Target: Fis family transcriptional regulator from Comamonas (possibly one domain of it): MSRTRFFRSGGKPQGDPLKAINHHHTLLKAQEVADTMQPLRDGFGVMRAGVASHDHYVVVYTIFRIASEIEKQGVVRGLAEHIQQALQACDSYYSRCMCADVWTAHELEFSELDAMANMIELHEFQLKQLTLAELHAAARKLIARTQSTGGEVYRADIDLKNMKPMQQQKQGVPA
Binder: starting nanobody, numbered sequentially along the chain: QVQLVESGGGLVQPGRSLRLSCAASGYSDDDTLSAWYRQAPGKQRELVASIGYGDSTNYADSVKGRFTISRDNGKNTVYLQMNSLKPEDTAVYYCNVGFGKYWGQGTQVTVSS

Predicted complex (target, then binder):
């Protein structure tokens, strides 16, 4: 059964909630969405305040990369441009903060703030349209990609532990 | 094991061009930010150029319009095309991937008459 949905500004799709299924085939509950969103909101908050650490940045960036994997799944679509704008804003912000091989917290520029704030709302929209299985699939795909590059898998793992096991490992990817 | 090998540096006269390469092994995420930094003697290392999601690029003001960052994901290689070189561009150039985790050994660029 196809569950592909397109983003429509101002609207929330109504999923058909009750397939004969286990936990992985039902839409995320409101608390699960809120819990998944919390690290993103916290990281964005400290970035907006101009006091984010490198780790806060990595959490936010990783979650927007999960949003990109969700878009690629095709269950929830139409957000590619917004995702690109948010990730490009992240890259611009990183380039300012990682100046001279030292992380220095900076405030977000207006365009970066706007792109990230918009994508935060759209990511919540994505989550409300997903089953747990679909979210885990997107997260696993990103984890596999970043593990091969020695990326920031451990920080993303923190974000997803409440959604059930991402593979036990929680450490950074070994060099 | 991730390894980065920079190449393409050298001694050139002002106004000339060089192309730096950073070949990665053990690294394969083509969406992740890759960057070139440089460090001149007695100065802090500074960002020169970066290429990130969707191949979006970012440049230091001092090199904008003269330098171009690019990458070939099929070769796991990031490039820095450096045109109209000035003595102020003299530095060791480093490539960086993995959110600052992996650094190359550096390649010297010297712009001198």
């Amino acid at each position: 059964m196809s569950r592909t949905r397109f983003f429509r500004s101002g609207g929330k799709p109504q999923g058909d909630p009750l397939k004969a299924i286990n936990h992985h085939h039902t839409l995320l509950k409101a608390q699960e969405v809120a819990d998944t969103m919390q690290p993103l909101r916290d990281g964005f908050g400290v970035m907006r305040a101009g006091v984010a650490s490198h780790d806060h940045y990595v959490v936010v960036y990783t979650i927007f990369r999960i949003a990109s994997e969700i878009e690629k799944q095709g269950v929830v679509r139409g957000l590619a441009e917004h995702i690109q704008q948010a990730l490009q804003a992240c890259d611009s912000y990183y380039s300012r903060c990682m100046c001279a091989d030292v992380w220095t917290a900076h405030e977000l520029e207006f365009s970066e703030l706007d792109a990230m704030a918009n994508m935060i709302e759209l990511h919540e929209f994505q989550l409300k349209q997903l089953t747990l299985a679909e979210l885990h699939a997107a997260a696993r795909k990103l984890i596999a990609r970043t593990q091969s590059t020695g990326g920031e898998v451990y920080r993303a793992d923190i974000d997803l532990k409440n959604m059930k096991p991402m593979q036990q490992q929680k450490q950074g990817v070994p060099a | 094991q991730v390894q980065l090998v920079e190449s393409g540096g050298g001694l050139v006269q002002p106004g000339r061009s060089l192309r730096l390469s950073c070949a990665a092994s053990g690294y394969s995420d083509d969406d992740t930010l890759s960057a070139w930094y440089r460090q001149a003697p007695g100065k802090q290392r500074e960002l020169v150029a970066s290429i990130g999601y969707g191949d979006s690029t970012n440049y230091a003001d001092s090199v904008k319009g003269r330098f171009t960052i690019s990458r070939d994901n099929g070769k796991n290689t990031v490039y820095l095309q450096m045109n109209s070189l000035k003595p102020e561009d003299t530095a060791v150039y480093y490539c960086n991937v993995g959110f600052g985790k992996y650094w190359g050994q550096g390649t010297q660029v010297t712009v001198s008459s």

All structures and outcomes described here are computer predictions of binding; nothing has been measured in an assay.

### Step 1: S56->E

The reference is the starting nanobody. In its CDR2, the small S56 packs against the target's Q88. What happens to predicted binding when a larger, negatively charged glutamate takes its place?

Result: predicted binding is greatly reduced, and the model no longer places the binder dependably, so no new contacts can be read. The likely reason is that a spot filled by a small side chain has little room for a bulkier, charged one. The reference stays as it is.

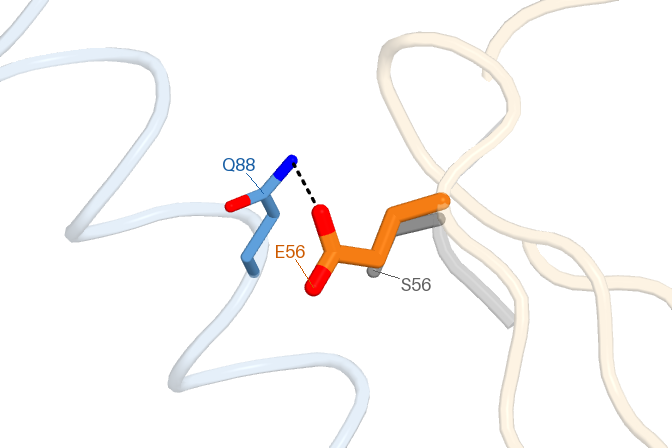
S56->E in close-up, with the old side chain in gray, the new one in orange and the target's Q88 in blue. Throughout, dashed lines are the polar contacts of just the one model drawn; only those that persist from model to model count as bonds in the text.

### Step 2: L33->K with Y53->W

L33, in CDR1, packs on the target's D91 and Y94. Y53, in CDR2, hydrogen-bonds to S68, packs on Q84 and L87, and makes a backbone hydrogen bond to D91. How does the binder fare with a charged lysine at 33 and a larger aromatic at 53?

Result: the pair comes out far behind in the prediction, without a trustworthy pose. Lysine gives up leucine's greasy surface, which may matter, but the two replacements are not separated here. Neither is kept.

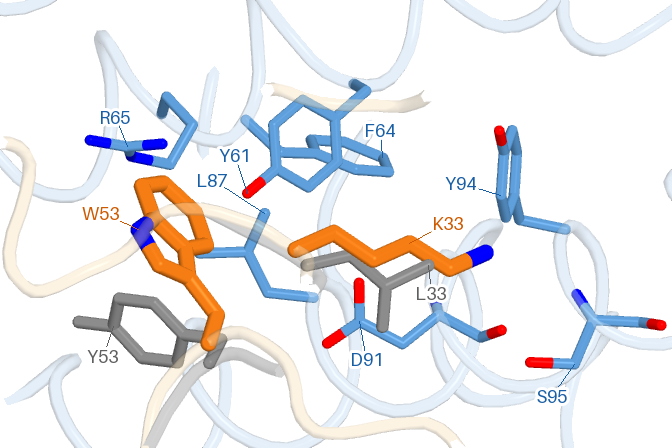
L33->K and Y53->W laid onto the earlier design's pose, near the target's L87, D91 and Y94.

### Step 3: S28->D, D30->E, L33->V and G52->R

Three of these replacements fall in CDR1 and one in CDR2. S28 hydrogen-bonds to the target's S148, D30 only grazes R145, L33 packs on D91 and Y94, and G52 lightly meets D91. Does the combination help or hurt?

Result: predicted binding is again much reduced, and the binder's placement becomes uncertain. Valine is smaller than leucine and arginine far larger than glycine, so either could disturb the fit, but four simultaneous changes leave the cause open. The reference is unchanged.

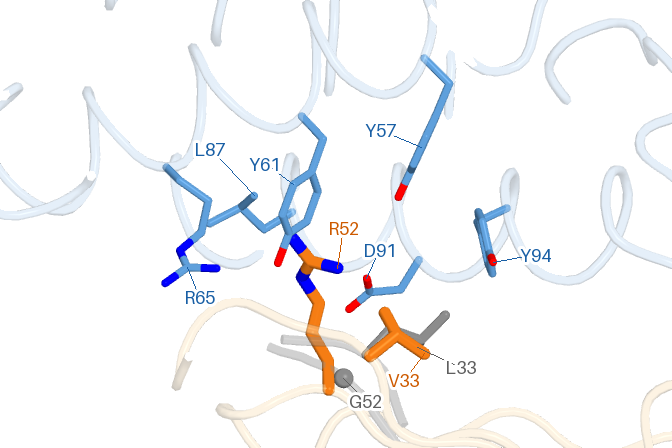
L33->V and G52->R laid onto the earlier design's pose, with the target's D91 and Y94 among the residues drawn.

### Step 4: Y27->N, G52->R, N58->Y and Y102->M

Y27, in CDR1, packs on the target's T149. G52 has its slight contact with D91, N58 in CDR2 has no steady contact, and Y102 in CDR3 lightly meets T149 and G150. What does this set do?

Result: it falls far behind the reference in the prediction, with no reliable arrangement at the interface. Two tyrosines lose their aromatic rings while position 58 gains one; which change does the damage cannot be told. None is carried forward.

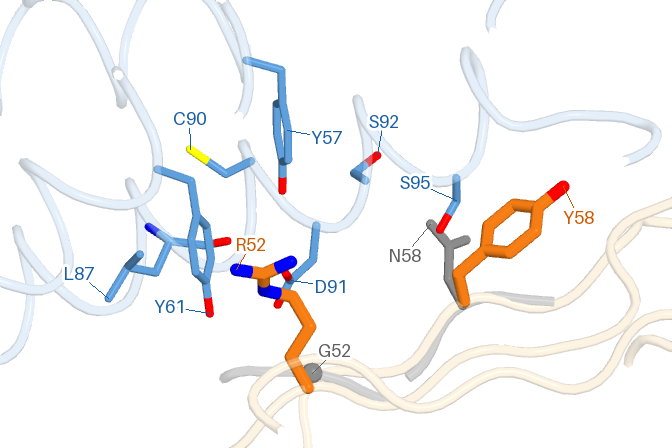
G52->R and N58->Y laid onto the earlier design's pose, near the target's D91, S92 and S95.

### Step 5: F99->M

F99, in CDR3, packs on the target's Y57, Y61 and Y94, and its backbone hydrogen-bonds to H54. Can methionine, also nonpolar but not aromatic, do the same job?

Result: predicted binding is reduced, though the pose survives. M99 still packs on all three tyrosines, but its backbone now bonds to Y94 instead of H54, and the binder's T32 loses its hydrogen bond to R65. An aromatic ring probably suits this cluster of tyrosines better. F99 stays.

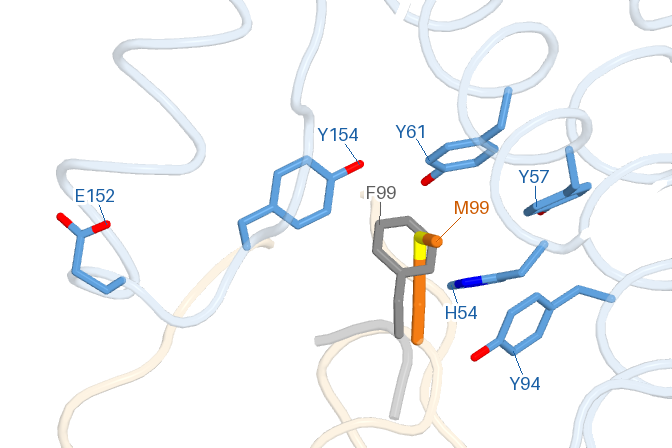
F99->M beside the target's H54, Y57, Y61 and Y94.

### Step 6: D29->E

D29, in CDR1, forms a salt bridge with the target's R65. Is a glutamate, with the same charge on a longer side chain, a fair exchange?

Result: this one comes out behind in the prediction. E29 keeps the salt bridge with R65, but its neighbors suffer: D31 loses its own salt bridge with R65, and T32 its hydrogen bond there. The extra length may crowd the shared arginine. D29 remains in the reference.

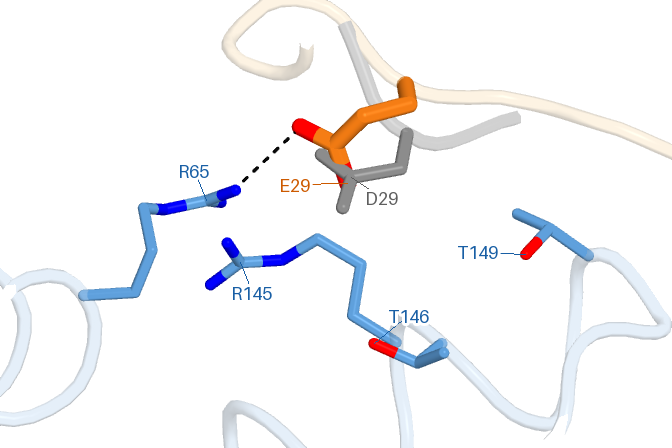
D29->E near the target's R65 and R145.

### Step 7: G52->N with S56->Y

Both positions lie in CDR2, G52 lightly meeting the target's D91 and S56 packing on Q88. What if both side chains grow, to asparagine and tyrosine?

Result: predicted binding drops sharply, and no steady pose emerges. Added bulk is a plausible cause at either site, but the pair does not say which. The reference holds.

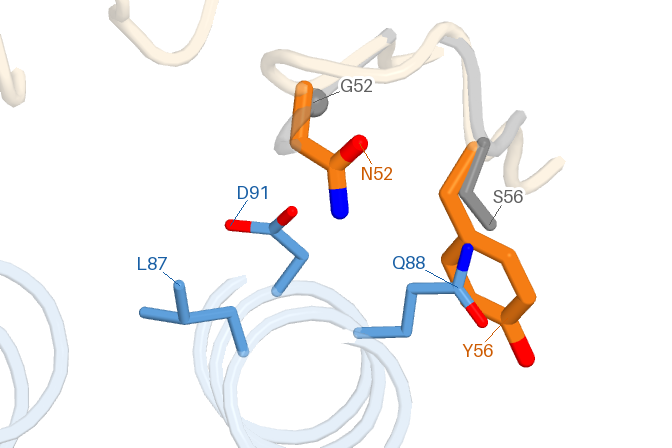
G52->N and S56->Y laid onto the earlier design's pose, with the target's L87, Q88 and D91.

### Step 8: D31->E with Y53->N

D31, in CDR1, forms salt bridges with the target's R65 and K72. Y53 hydrogen-bonds to S68, packs on Q84 and L87, and bonds to D91 through its backbone. How does a longer acid at 31 combine with a smaller, polar side chain at 53?

Result: predicted binding is improved. E31 bridges R65, K72 and also R145, and its backbone bonds to Y61. N53 packs only on L87, while its backbone bonds to Q88 and D91. The whole pose shifts: Y27 now packs on G150 rather than T149, and S28 gains a backbone-to-backbone bond with T149. The longer acid's reach to a third basic residue is a likely help, but N53's share is unknown. Both replacements enter the reference.

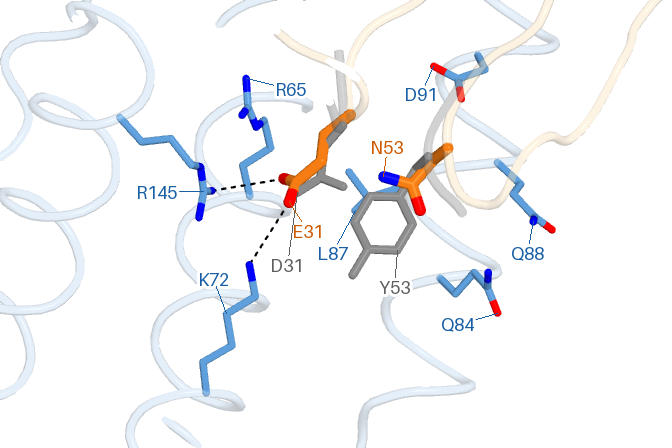
D31->E and Y53->N, with the target's R65, K72, R145, L87 and Q88 among the residues drawn.

### Step 9: T32->V

In the new reference, T32 in CDR1 packs on the target's Y61. Valine is similar in size but lacks the hydroxyl. Does that matter?

Result: the valine version comes out ahead in the prediction. Yet V32 touches Y61 and R65 only lightly, so the contacts do not explain the gain. V32 joins the reference.

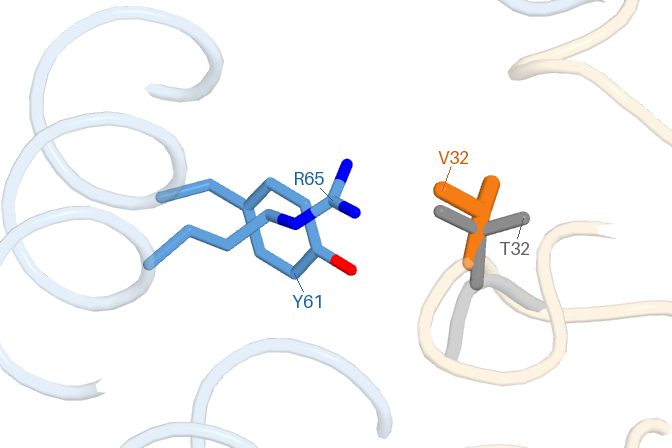
T32->V near the target's Y61 and R65.

### Step 10: G54->Y with G100->S

G54, in CDR2, lightly meets the target's Q84 and Q88; G100, in CDR3, does the same with Y94. What follows when both glycines acquire side chains?

Result: predicted binding is greatly reduced, and the interface can no longer be placed with confidence. A large ring at 54 may lack space, though the serine at 100 could also contribute. Both glycines stay.

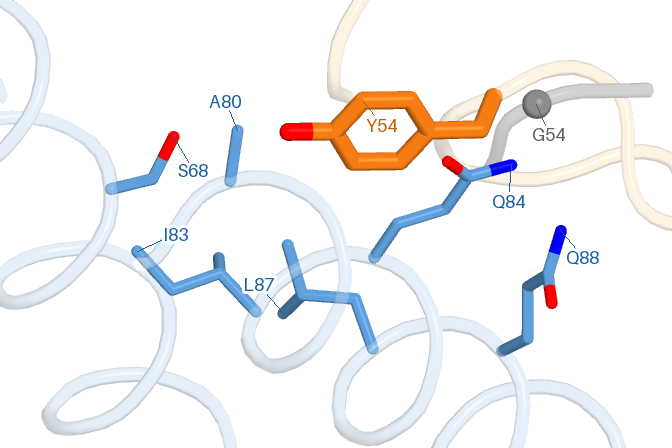
G54->Y near the target's Q84, L87 and Q88.

### Step 11: G54->R

Here position 54 changes alone, from the same glycine beside the target's Q84 and Q88 to a long, positively charged arginine. Is this side chain tolerated?

Result: it lands far behind the reference in the prediction, again without a dependable pose. Size is the likely problem, since this spot holds only a glycine. G54 is kept.

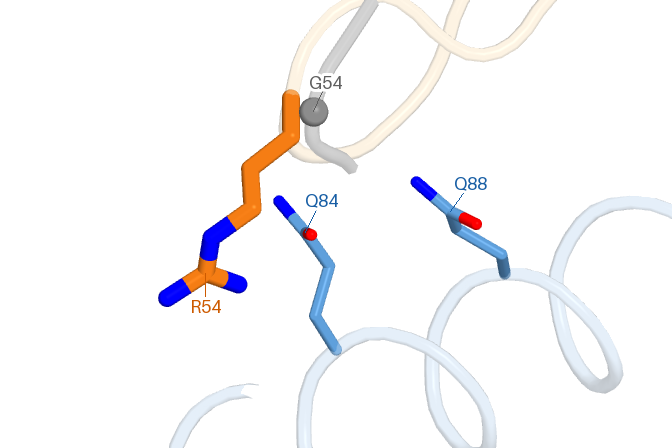
G54->R laid onto the earlier design's pose, beside the target's Q84 and Q88.

### Step 12: L33->H

L33 still packs on the target's D91 and Y94. How does histidine, a more polar ring, perform there by itself?

Result: predicted binding falls steeply, and the model offers no firm placement. Losing leucine's nonpolar surface against Y94 is the probable cost. L33 stays.

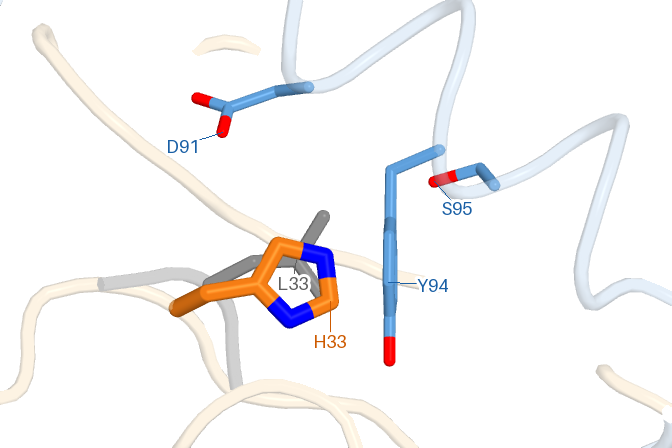
L33->H laid onto the earlier design's pose, near the target's D91 and Y94.

### Step 13: Y27->I

Y27 packs on the target's G150 and G151 in the current reference. Can isoleucine, nonpolar but without a ring, stand in for it?

Result: the replacement comes out far behind in the prediction. I27 makes only slight contact with T149. Nearby, S28 loses its backbone bond with T149, D29 its salt bridge with R145, and E31 its backbone bond to Y61. Tyrosine's broad ring probably covers this loop better. Y27 remains.

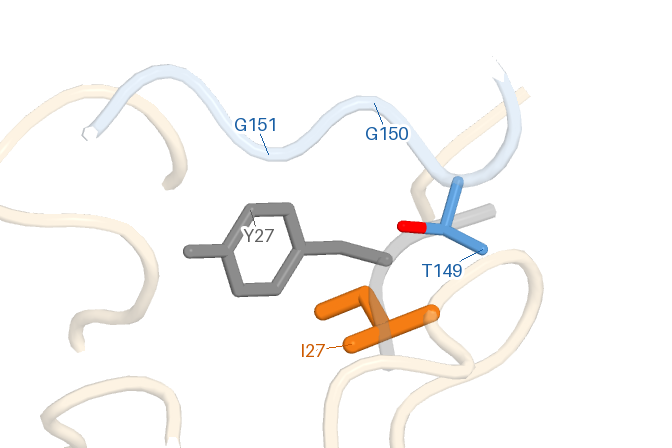
Y27->I near the target's T149, G150 and G151.

### Step 14: Y27->E

The same tyrosine, packed on the target's G150 and G151, now gives way to a charged glutamate. What does the prediction make of it?

Result: predicted binding is much reduced, and the pose shifts. E27 only brushes S148 and T149. E31 loses its salt bridge with R145, though it gains contacts with R65, S68 and L87, and Y37 drops its hydrogen bond to the backbone of M98. As with isoleucine, the aromatic ring is missing. The reference is unchanged.

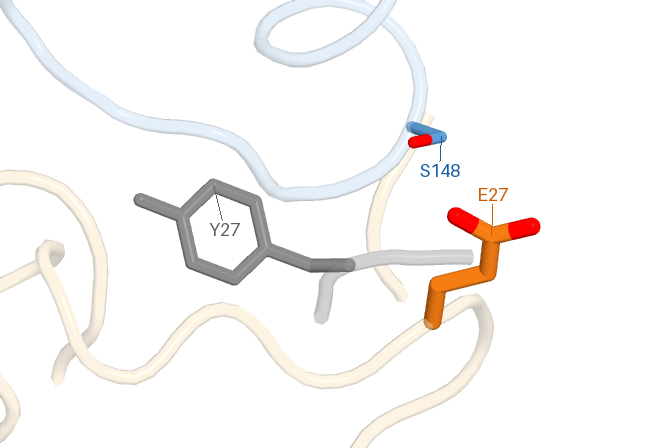
Y27->E, with the old binder laid onto the new pose, near the target's S148.

### Step 15: S34->A, N53->Y, N58->R and F99->W

S34, in CDR1, has no steady contact. N53 packs on the target's L87 and hydrogen-bonds to Q88 and D91; N58 packs on S95; F99 packs on Y57, Y61 and Y94. What does this combination, which restores the original tyrosine at 53, achieve?

Result: predicted binding is improved. Y53 packs on Q84 and L87 and keeps its backbone bonds to Q88 and D91. R58 hydrogen-bonds to the backbone of Q88 and packs on D91 and S92. W99 packs on Y57, V58, Y61 and Y94, with a backbone bond to H54. A34 still makes no steady contact. The larger aromatic surface at 99 and the new reach at 58 are plausible contributors, but their shares are not separated. All four enter the reference.

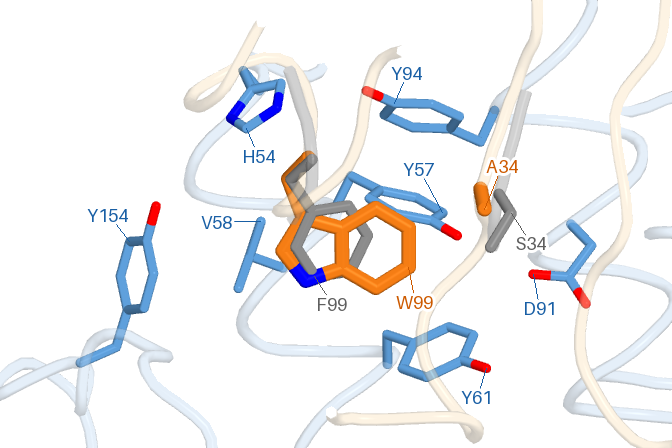
S34->A and F99->W, with the target's H54, Y57, V58, Y61 and Y94 among the residues drawn.

### The final design

The last reference is the best design overall, with predicted binding far better than the start's. It differs from the start by D31->E, T32->V, S34->A, N58->R and F99->W.

Final nanobody: QVQLVESGGGLVQPGRSLRLSCAASGYSDDEVLAAWYRQAPGKQRELVASIGYGDSTRYADSVKGRFTISRDNGKNTVYLQMNSLKPEDTAVYYCNVGWGKYWGQGTQVTVSS

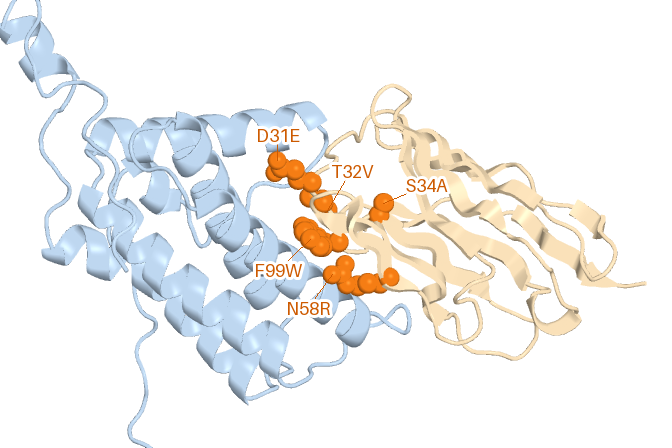
The whole final complex, target in pale blue and binder in pale orange, with the side chains that differ from the start as orange spheres.

### What this target wants from a binder

The predictions favor acidic side chains in CDR1 facing the target's basic R65, K72 and R145. Length matters by position: aspartate is preferred at 29, while glutamate at 31 appears in the improved designs, though it arrived together with a change at 53.

They favor aromatic rings at two places. Position 27 wants tyrosine against the loop around G150, since isoleucine and glutamate each fail there alone. Position 99 wants a ring among Y57, Y61 and Y94: methionine does worse, and tryptophan appears in the best design, though never tested alone. Between them, L33 should stay leucine; histidine alone is strongly disfavored, and lysine and valine fail in combinations.

In CDR2, the advice is to keep small residues small. Arginine at 54 and glutamate at 56 are each heavily penalized alone. Larger side chains at 52 also fail, but only in company. Position 53 is less clear, as tyrosine and asparagine both occur in improved designs. Arginine at 58 looks promising beside Q88, D91 and S92, but it too came with other changes. Valine at 32 is favored for reasons the contacts do not show.